The target is serine--tRNA ligase.

Target sequence: MGVVPDDVIKEKDEEIAKLIKEIGGLVAELRKVSEESQRLELINKITEKERDLRAVRQAKGRLCAVLPKVQKLW

Starting antibody Fv, numbered sequentially along each chain: VH: QVQLVQSGAEVKKPGASVKVSCKAFGYTSTDNYAHWVRQAPGQGLEWVGWINLNSGKTNYAQKFQGRVTMTRDTSISTAYMELSRLRSDDTAVYYCARPSDDTEGYGIWGQGTMVTVSS VL: DIQMTQSPSSVSASVGDRVTIACRASESIFILLNWYQQRPGKAPQLLIYAGFLLHSGVPSRFSGSGSGTDFTLTINSLQPEDFATYYCQQFLNPPWTFGGGTKLEIK

This is the structural model for those sequences.
Amino acid sequence: MGVVPDDVIKEKDEEIAKLIKEIGGLVAELRKVSEESQRLELINKITEKERDLRAVRQAKGRLCAVLPKVQKLW
Amino acid sequence: QVQLVQSGAEVKKPGASVKVSCKAFGYTSTDNYAHWVRQAPGQGLEWVGWINLNSGKTNYAQKFQGRVTMTRDTSISTAYMELSRLRSDDTAVYYCARPSDDTEGYGIWGQGTMVTVSS
Amino acid sequence: DIQMTQSPSSVSASVGDRVTIACRASESIFILLNWYQQRPGKAPQLLIYAGFLLHSGVPSRFSGSGSGTDFTLTINSLQPEDFATYYCQQFLNPPWTFGGGTKLEIK
């Protein structure tokens, strides 16, 4: 009956937390980098991680929207 | 915890120069940047430039190029901004600001220095 | 230069309300946007960096979202101390331009 198991939601939350920490670390590196090419490289990495974060949040949002169909969880 | 303490208010005539200081207290890395931001009375924030506290390299907004000079004295943890050929529209509060260790955003601000240019 | 446009220029709201403030960049800045709060007579303070990351010590009722050119700052459950002017700032390329500000008045 568990259409959306708790461990799947927890796994998404852990992935979100990891991506946020990684983005924060890359952003912190920008203050230490003065060369334009190195800044661009960091900006590209940040952008890729933000896209990944958005995708995981959307996937979690779809899972949470399914929960009312199976049981009352909100 | 880092604190930035700026020099006191200044009243200047048009054509004069002003030099504002910004002294850091607490633990301070010298591989960071000091930024200067100004705010005219009742107006928004305007970026003036930055200085790399380690190398002394600077970058100024085009509007201030040729009139602003930023320097630092690492022995006393102090950054300076000098603005020359002052005019009345340079009247503003001048802030020094630094990124926090964990961000490029300005997590650390001085209290501001009012510079008034009047004839 | 990258121009930052904020809207509205001012907003009135009551304690407990949700408020949103918009910031638009003249070109894509990805997520490289900061939000600052400035209380009357005080220096600005960093609230959010990189579009959505809360600065240390900032209450969780503040949140940021957006990417590309369109960004929002949201304040949930508005408190009396949130009376201030809010500024966005891009940090993609110098000059590190600010938006014109949004004054939040609490009734």
């Amino acid at each position: 009956m568990g259409v959306v198991p708790d461990d799947v939601i927890k796994e998404k939350d852990e992935e979100i937390a990891k991506l946020i920490k990684e983005i924060g670390g890359l952003v912190a590196e920008l203050r230490k980098v003065s060369e334009e090419s190195q800044r661009l490289e960091l900006i590209n990495k940040i952008t890729e991680k933000e896209r990944d974060l958005r995708a995981v949040r959307q996937a979690k949002g779809r899972l949470c929207a399914v929960l009312p169909k199976v049981q009352k969880l909100w | 915890q880092v604190q930035l303490v700026q020099s006191g208010a200044e009243v200047k005539k048009p054509g004069a120069s002003v030099k504002v200081s910004c002294k850091a207290f607490g633990y301070t890395s010298t591989d960071n940047y000091a930024h200067w931001v100004r705010q005219a009375p009742g107006q928004g924030l305007e970026w003036v430039g930055w200085i790399n506290l380690n190398s002394g390299k600077t970058n100024y907004a085009q509007k201030f190029q040729g009139r602003v000079t930023m320097t630092r004295d690492t022995s006393i943890s102090t950054a300076y901004m000098e603005l020359s050929r002052l005019r009345s529209d340079d009247t503003a509060v001048y802030y020094c600001a630094r990124p926090s260790d964990d961000t490029e955003g300005y997590g650390i601000w001085g209290q501001g220095t009012m510079v008034t240019v009047s004839s | 230069d990258i121009q930052m446009t904020q809207s509205p220029s001012s907003v009135s709201a009551s304690v407990g309300d949700r408020v949103t403030i918009a910031c638009r960049a003249s070109e894509s800045i990805f997520i490289l946007l900061n939000w600052y709060q400035q209380r009357p007579g005080k220096a600005p303070q960093l609230l959010i960096y990189a579009g959505f990351l809360l600065h240390s010590g900032v209450p969780s009722r503040f949140s940021g979202s957006g990417s590309g050119t369109d960004f929002t700052l949201t304040i949930n459950s508005l408190q009396p101390e949130d009376f201030a002017t809010y500024y966005c700032q891009q940090f993609l390329n110098p000059p590190w331009t600010f938006g014109g500000g949004t004054k939040l008045e609490i009734k």

All structures and binding changes here are computational predictions, with no measurement to confirm them.

Step 1, VH N32M/P99A with VL W96G, scores below the starting design, which remains the incumbent. Before mutation, VH Pro99 rests against target Arg31, VL Trp96 grazes target Arg39, and VH Asn32 has no steady contact. The mutant cannot be placed reliably. Losing a rigid proline and a bulky tryptophan may loosen both CDR3 loops, but the individual effects are not separable.

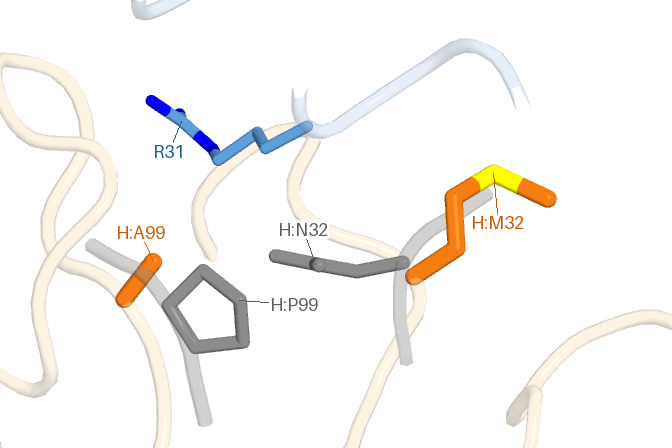
VH P99A and N32M are shown with target Arg31, with old side chains in gray, new ones in orange and the target in blue. The close-ups each come from a single predicted structure, whose polar contacts are dashed; some don't hold up in repeat predictions, and the text doesn't count them.

Step 2 makes VH D31Y/P99S/D101L/E104I and is predicted to be severely damaging. In the incumbent, VH Asp101 forms a salt bridge with target Arg31 and VH Glu104 forms one with target Arg39, while VH Pro99 and, faintly, VH Asp31 also touch Arg31. No dependable binding mode emerges afterward. Leucine and isoleucine cannot pair with a positive charge, so removing both acids is a plausible cause.

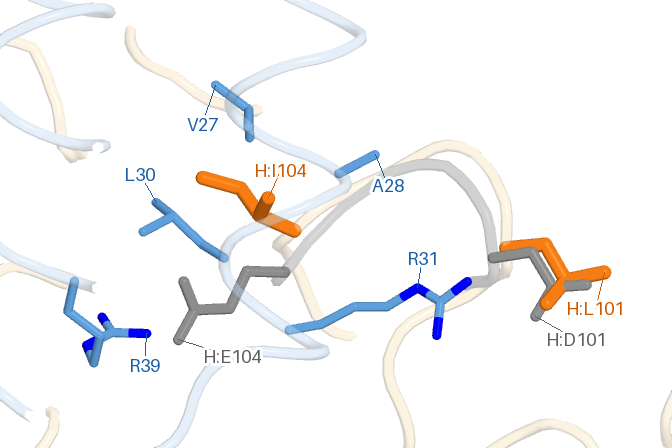
VH E104I and D101L are overlaid on the earlier pose beside target Leu30, Arg31 and Arg39.

In step 3, VH Y33F/P99D with VL F30H/L92Y scores above the incumbent and replaces it. VH Phe33 settles against target Lys32, where the tyrosine only brushed nearby residues. VL His30 keeps the phenylalanine's contact with target Ile43 and turns simple packing on target Thr47 into a hydrogen bond, a suitable match for a hydroxyl group. VL Tyr92 still covers Ile43, and VH Asp99 still lies against target Arg31, although VH Asp101 loses its salt bridge there. All four mutations carry forward, and none can be credited alone.

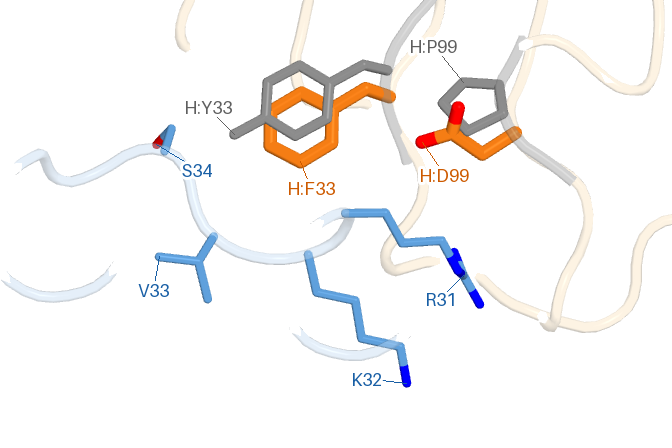
VH Y33F and P99D appear with target Arg31, Lys32, Val33 and Ser34.

Step 4 pairs VH T103A with VL L32V and scores far below the new incumbent. VH Thr103 has a backbone hydrogen bond with target Arg31, and VL Leu32 spans target Leu30 and Ile43. The mutant's position is uncertain. Alanine retains the backbone groups, so suspicion falls more on valine, which may be too short to bridge the two hydrophobic side chains.

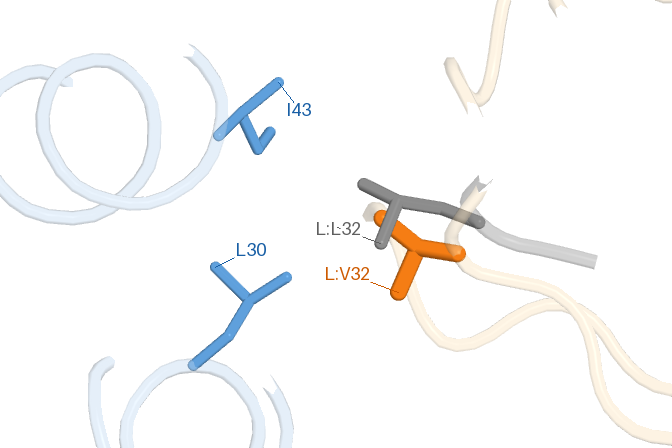
VL L32V is drawn with target Leu30 and Ile43.

Step 5, VH D31N with VL A50S, is predicted to be highly damaging. VH Asp31 has no lasting contact, whereas VL Ala50 sits against target Val27. No reliable complex is obtained for the mutant. Burying a serine hydroxyl against valine without a hydrogen-bond partner could be costly, though the lost VH charge may also matter.

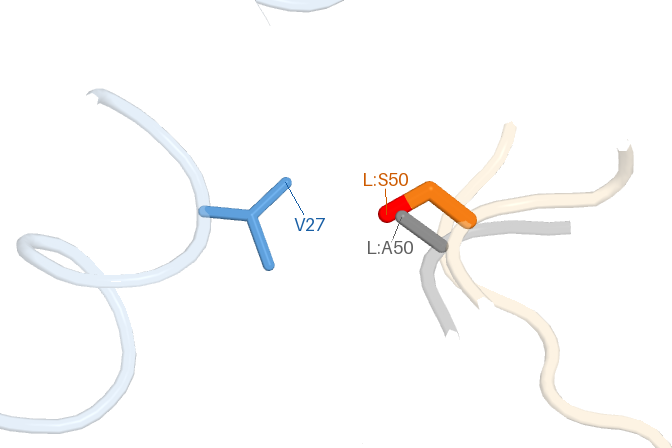
VL A50S is shown beside target Val27.

For step 6, VH D99G with VL P94T is predicted to be advantageous, and both mutations enter the incumbent. VH Gly99 only skims target Arg31, on which the aspartate rested, and VL position 94 has no steady contact before or after. Elsewhere, VH Glu104 gains a backbone hydrogen bond with Arg31, while VL Trp96 stops packing against target Arg39. The loops may be adjusting, but these contacts do not clearly explain the gain.

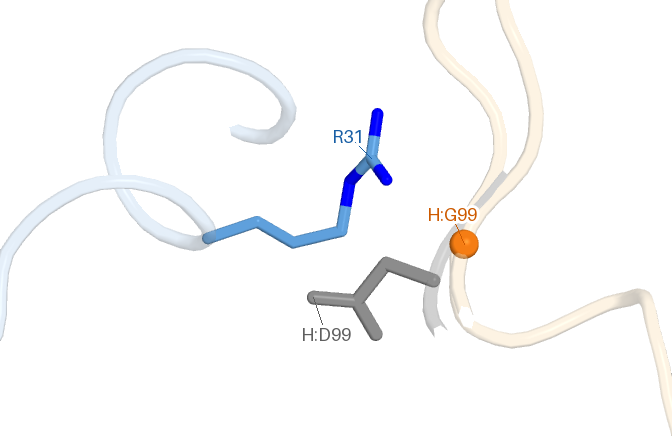
VH D99G is shown beside target Arg31.

Step 7 introduces VL A50R/L53M/Y92L, which scores far below the incumbent. Beforehand, VL Ala50 meets target Val27, and VL Leu53 lightly touches target Ile20, Ile23 and Gly24. VL Tyr92 lies on target Ile43 and has a backbone hydrogen bond with target Arg39. The new contacts cannot be assigned with confidence. A long, charged arginine probably fits poorly in the space of an alanine methyl group.

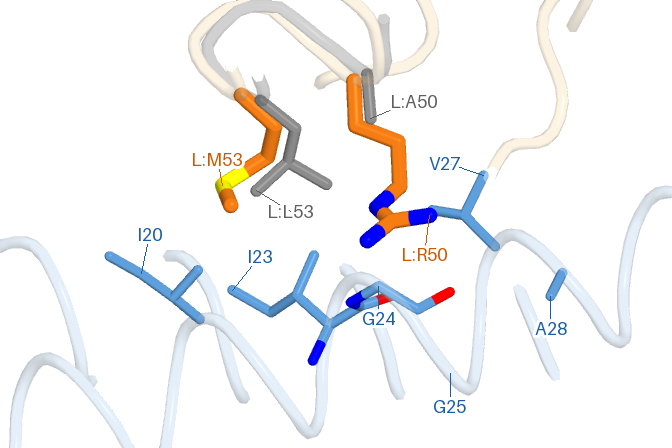
VL A50R and L53M are overlaid on the earlier pose near target Ile20, Ile23, Gly24 and Val27.

Step 8, VH T103R with VL A50L, is predicted to be severely damaging. VH Thr103 now skirts target Gly24, Gly25 and Ala28, and VL Ala50 remains on target Val27. The mutant finds no convincing placement. Serine, arginine and leucine at VL position 50 have each accompanied a large drop, suggesting a need for a side chain both small and nonpolar, although none is tested alone.

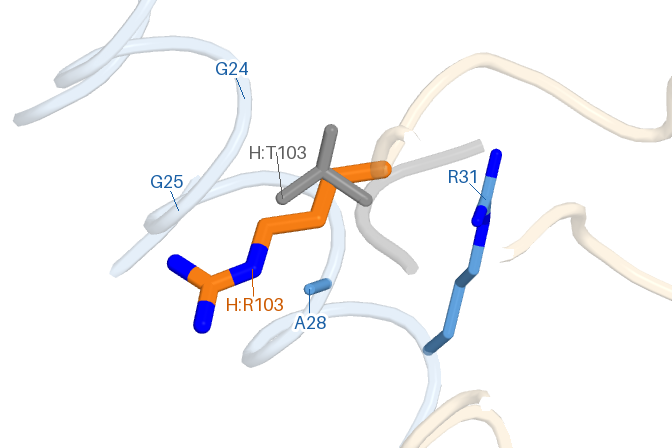
VH T103R appears with target Gly24, Gly25, Ala28 and Arg31.

With VH Y106R and VL L32F/F52Y/L53W, step 9 scores far below the incumbent. VH Tyr106 leans on target Arg31, which an arginine might repel. VL Leu32 covers target Leu30 and Ile43, VL Phe52 covers target Ile23 and Leu53, and VL Leu53 makes only glancing contacts. The mutant complex is unresolved, but enlarging all three VL side chains may overcrowd this hydrophobic surface.

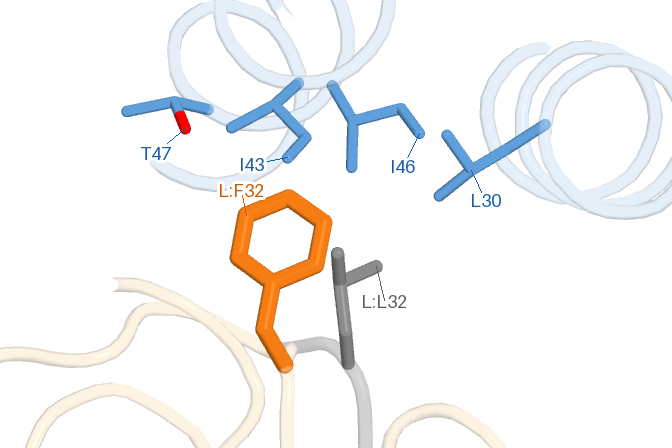
VL L32F is drawn with target Leu30, Ile43, Ile46 and Thr47.

Step 10, VH T30Y/Y106E, is predicted to be tolerated, scoring about level, and the incumbent stays. VH Tyr30 grazes target Lys32 just as the threonine does. VH Glu106 keeps only a faint contact with target Arg31 in place of the tyrosine's packing, and VL Ser67 loses a hydrogen bond to target Arg54. Neither that ring nor that bond appears essential, and placing an acid near Arg31 does not guarantee a salt bridge.

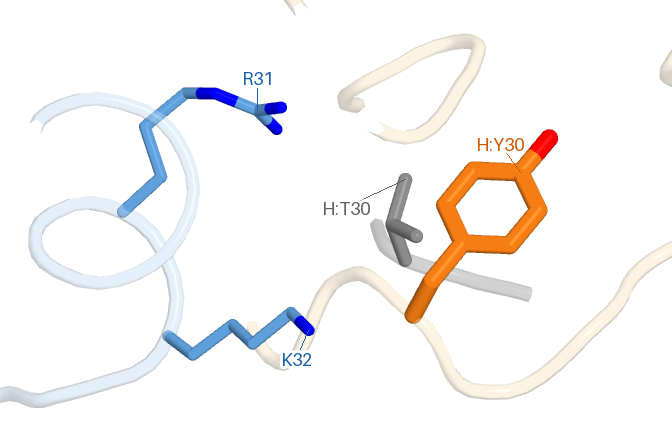
VH T30Y is shown with target Arg31 and Lys32.

Step 11 makes VH T103N/E104N, which is predicted to be neutral and is not kept. VH Asn103 sits more firmly against target Ala28 than the threonine does, while VH Asn104 gives up the glutamate's backbone hydrogen bond with target Arg31 and has no steady contact. The gain and loss may cancel, or both may be minor.

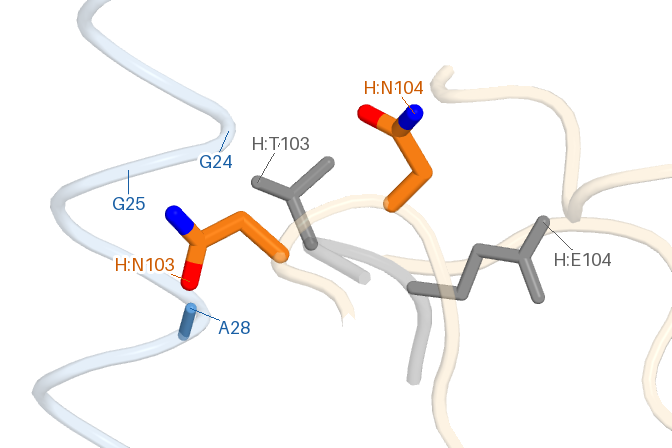
VH T103N and E104N appear with target Gly24, Gly25 and Ala28.

In step 12, VH N32D/Y106Q with VL L32D/Y92T scores far below the incumbent. The original VH residues brush target Lys32 and rest on target Arg31, respectively. VL Leu32 and Tyr92 share target Ile43, with the leucine also reaching target Leu30. No trustworthy arrangement is found afterward. An aspartate on this nonpolar patch would probably pay heavily for shedding water, and threonine offers less cover than tyrosine.

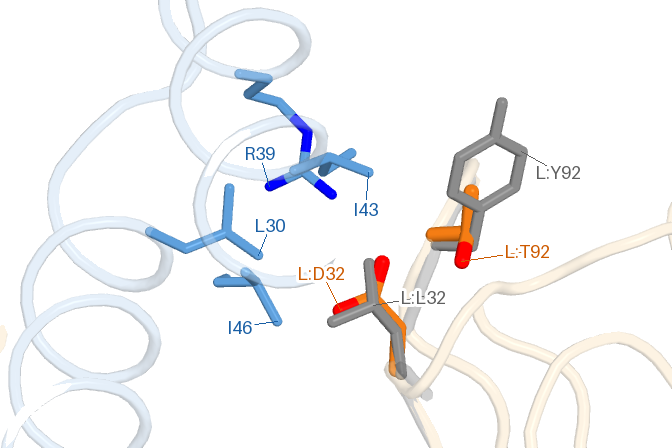
VL L32D and Y92T are overlaid on the earlier pose with target Leu30, Arg39, Ile43 and Ile46.

Step 13 combines VH G105Y with VL H30S/F52V and is predicted to be strongly damaging. VL Val52 loses the phenylalanine's contacts with target Ile23 and Leu53. VL Ser30 preserves the hydrogen bond to target Thr47 but no longer reaches target Ile43. New packing appears, of VH Tyr105 on target Arg31, VL Leu32 on target Ile46 and VL Leu53 on target Ile23, yet it does not compensate. The missing aromatic ring at VL position 52 is a likely contributor.

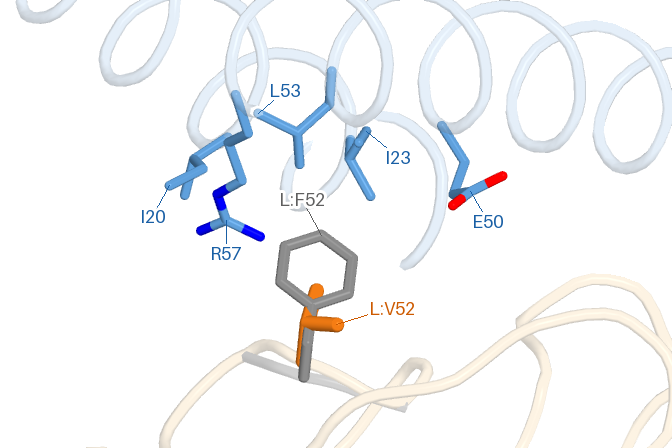
VL F52V is drawn with target Ile20, Ile23, Glu50, Leu53 and Arg57.

Step 14, VH S100Q/Y106E with VL H30M/F91Y, scores far below the incumbent. Both VH positions border target Arg31, VL His30 hydrogen-bonds to target Thr47, and VL Phe91 presses on target Val27 while making a backbone hydrogen bond with target Arg39. The mutant has no well-defined pose. VH Y106E is tolerated in step 10, which points toward the other mutations: methionine cannot reproduce the histidine's bond, and tyrosine may push a hydroxyl into a nonpolar site.

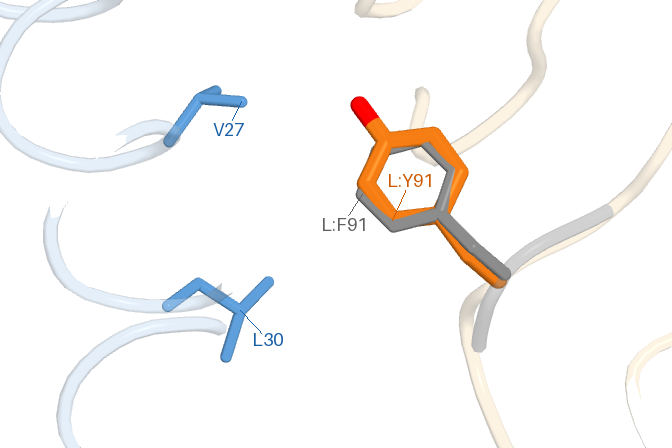
VL F91Y is shown with target Val27 and Leu30.

VL I31R/L53V, in step 15, is predicted to be highly damaging. VL Ile31 lies across target Ile46 and Glu50, and VL Leu53 skims target Ile20, Ile23 and Gly24. Arginine could in principle pair with Glu50, but no credible complex results. The isoleucine's nonpolar fit may matter more than charge matching, though shortening VL Leu53 could contribute.

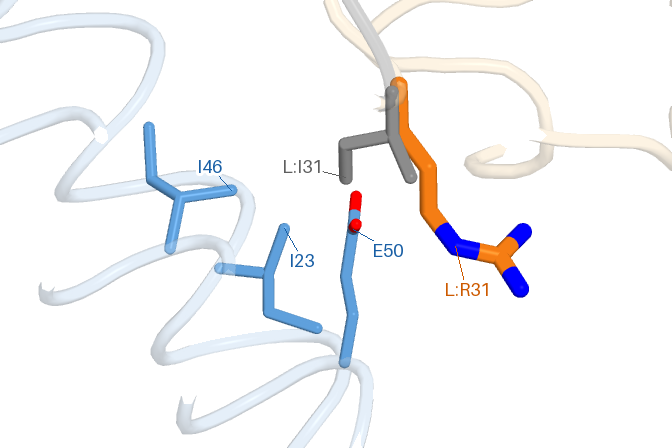
VL I31R appears with target Ile23, Ile46 and Glu50.

Step 16, VH G99D/T103N with VL H30K, scores above the incumbent and takes its place. VH Asp99 packs against target Arg31 and forms a salt bridge with it, where glycine hardly made contact. VH Asn103 rests on target Ala28 and Lys32, replacing the threonine's light contacts. VL Lys30 loses the hydrogen bond to target Thr47 and only brushes that residue and Ile43. The VH gains plausibly outweigh this loss. However, Asp99 is removed in the favorable step 6 and Asn103 appears in the neutral step 11, so their value may depend on the surrounding residues.

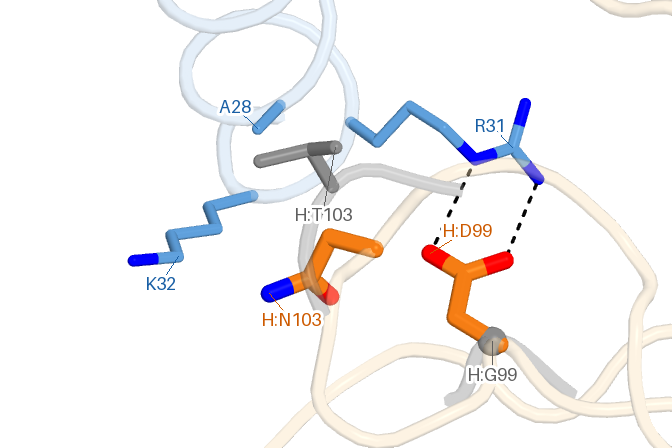
VH T103N and G99D are shown with target Ala28, Arg31 and Lys32, with the earlier binder overlaid on the mutant's pose.

The step 16 design is the best overall, scoring far above the start with a confidently modelled interface. Its net mutations are VH Y33F/P99D/T103N and VL F30K/L92Y/P94T.

Final sequence: VH: QVQLVQSGAEVKKPGASVKVSCKAFGYTSTDNFAHWVRQAPGQGLEWVGWINLNSGKTNYAQKFQGRVTMTRDTSISTAYMELSRLRSDDTAVYYCARDSDDNEGYGIWGQGTMVTVSS VL: DIQMTQSPSSVSASVGDRVTIACRASESIKILLNWYQQRPGKAPQLLIYAGFLLHSGVPSRFSGSGSGTDFTLTINSLQPEDFATYYCQQFYNTPWTFGGGTKLEIK

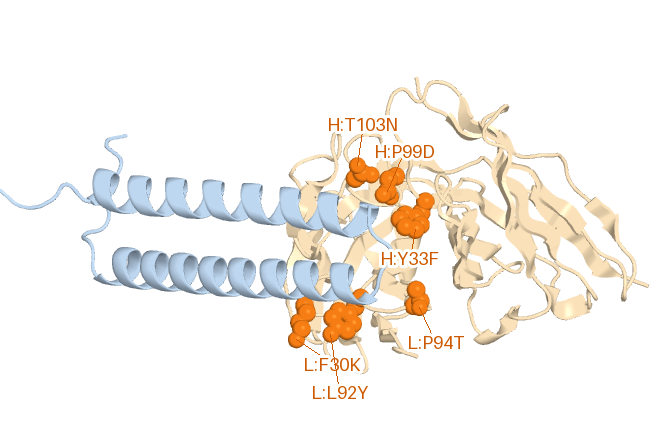
The whole final complex is shown with the target in pale blue, the binder in pale orange and side chains that differ from the start as orange spheres.

The predictions favor a binder whose VL closely covers the hydrophobic face of the target's helices. That means a small, nonpolar VL Ala50 alongside VL Tyr49 on target Val27, an aliphatic VL Ile31 on target Ile46 and Glu50, and VL Leu32 across target Leu30 and Ile43. Aromatic residues complete the cover: VL Phe52 on target Ile20, Ile23 and Leu53, VL Phe91 on target Val27 and Leu30, and VL Tyr92 on target Ile43. The last two also make backbone hydrogen bonds with target Arg39.

On VH, the favored arrangement pairs an acidic Asp99 with target Arg31, sets a polar Asn103 against target Ala28 and Lys32, and places aromatic Phe33 and Trp50 along target Lys32 to Ser34. VH positions 30, 104 and 106 and VL position 30 appear more forgiving. Because mutations always come in groups, the cautions are inferences: avoid adding charge or polarity to the hydrophobic VL contacts, enlarging VL Ala50, resizing VL Leu32, shrinking VL Phe52, or replacing the VH CDR3 acids together with hydrophobic residues.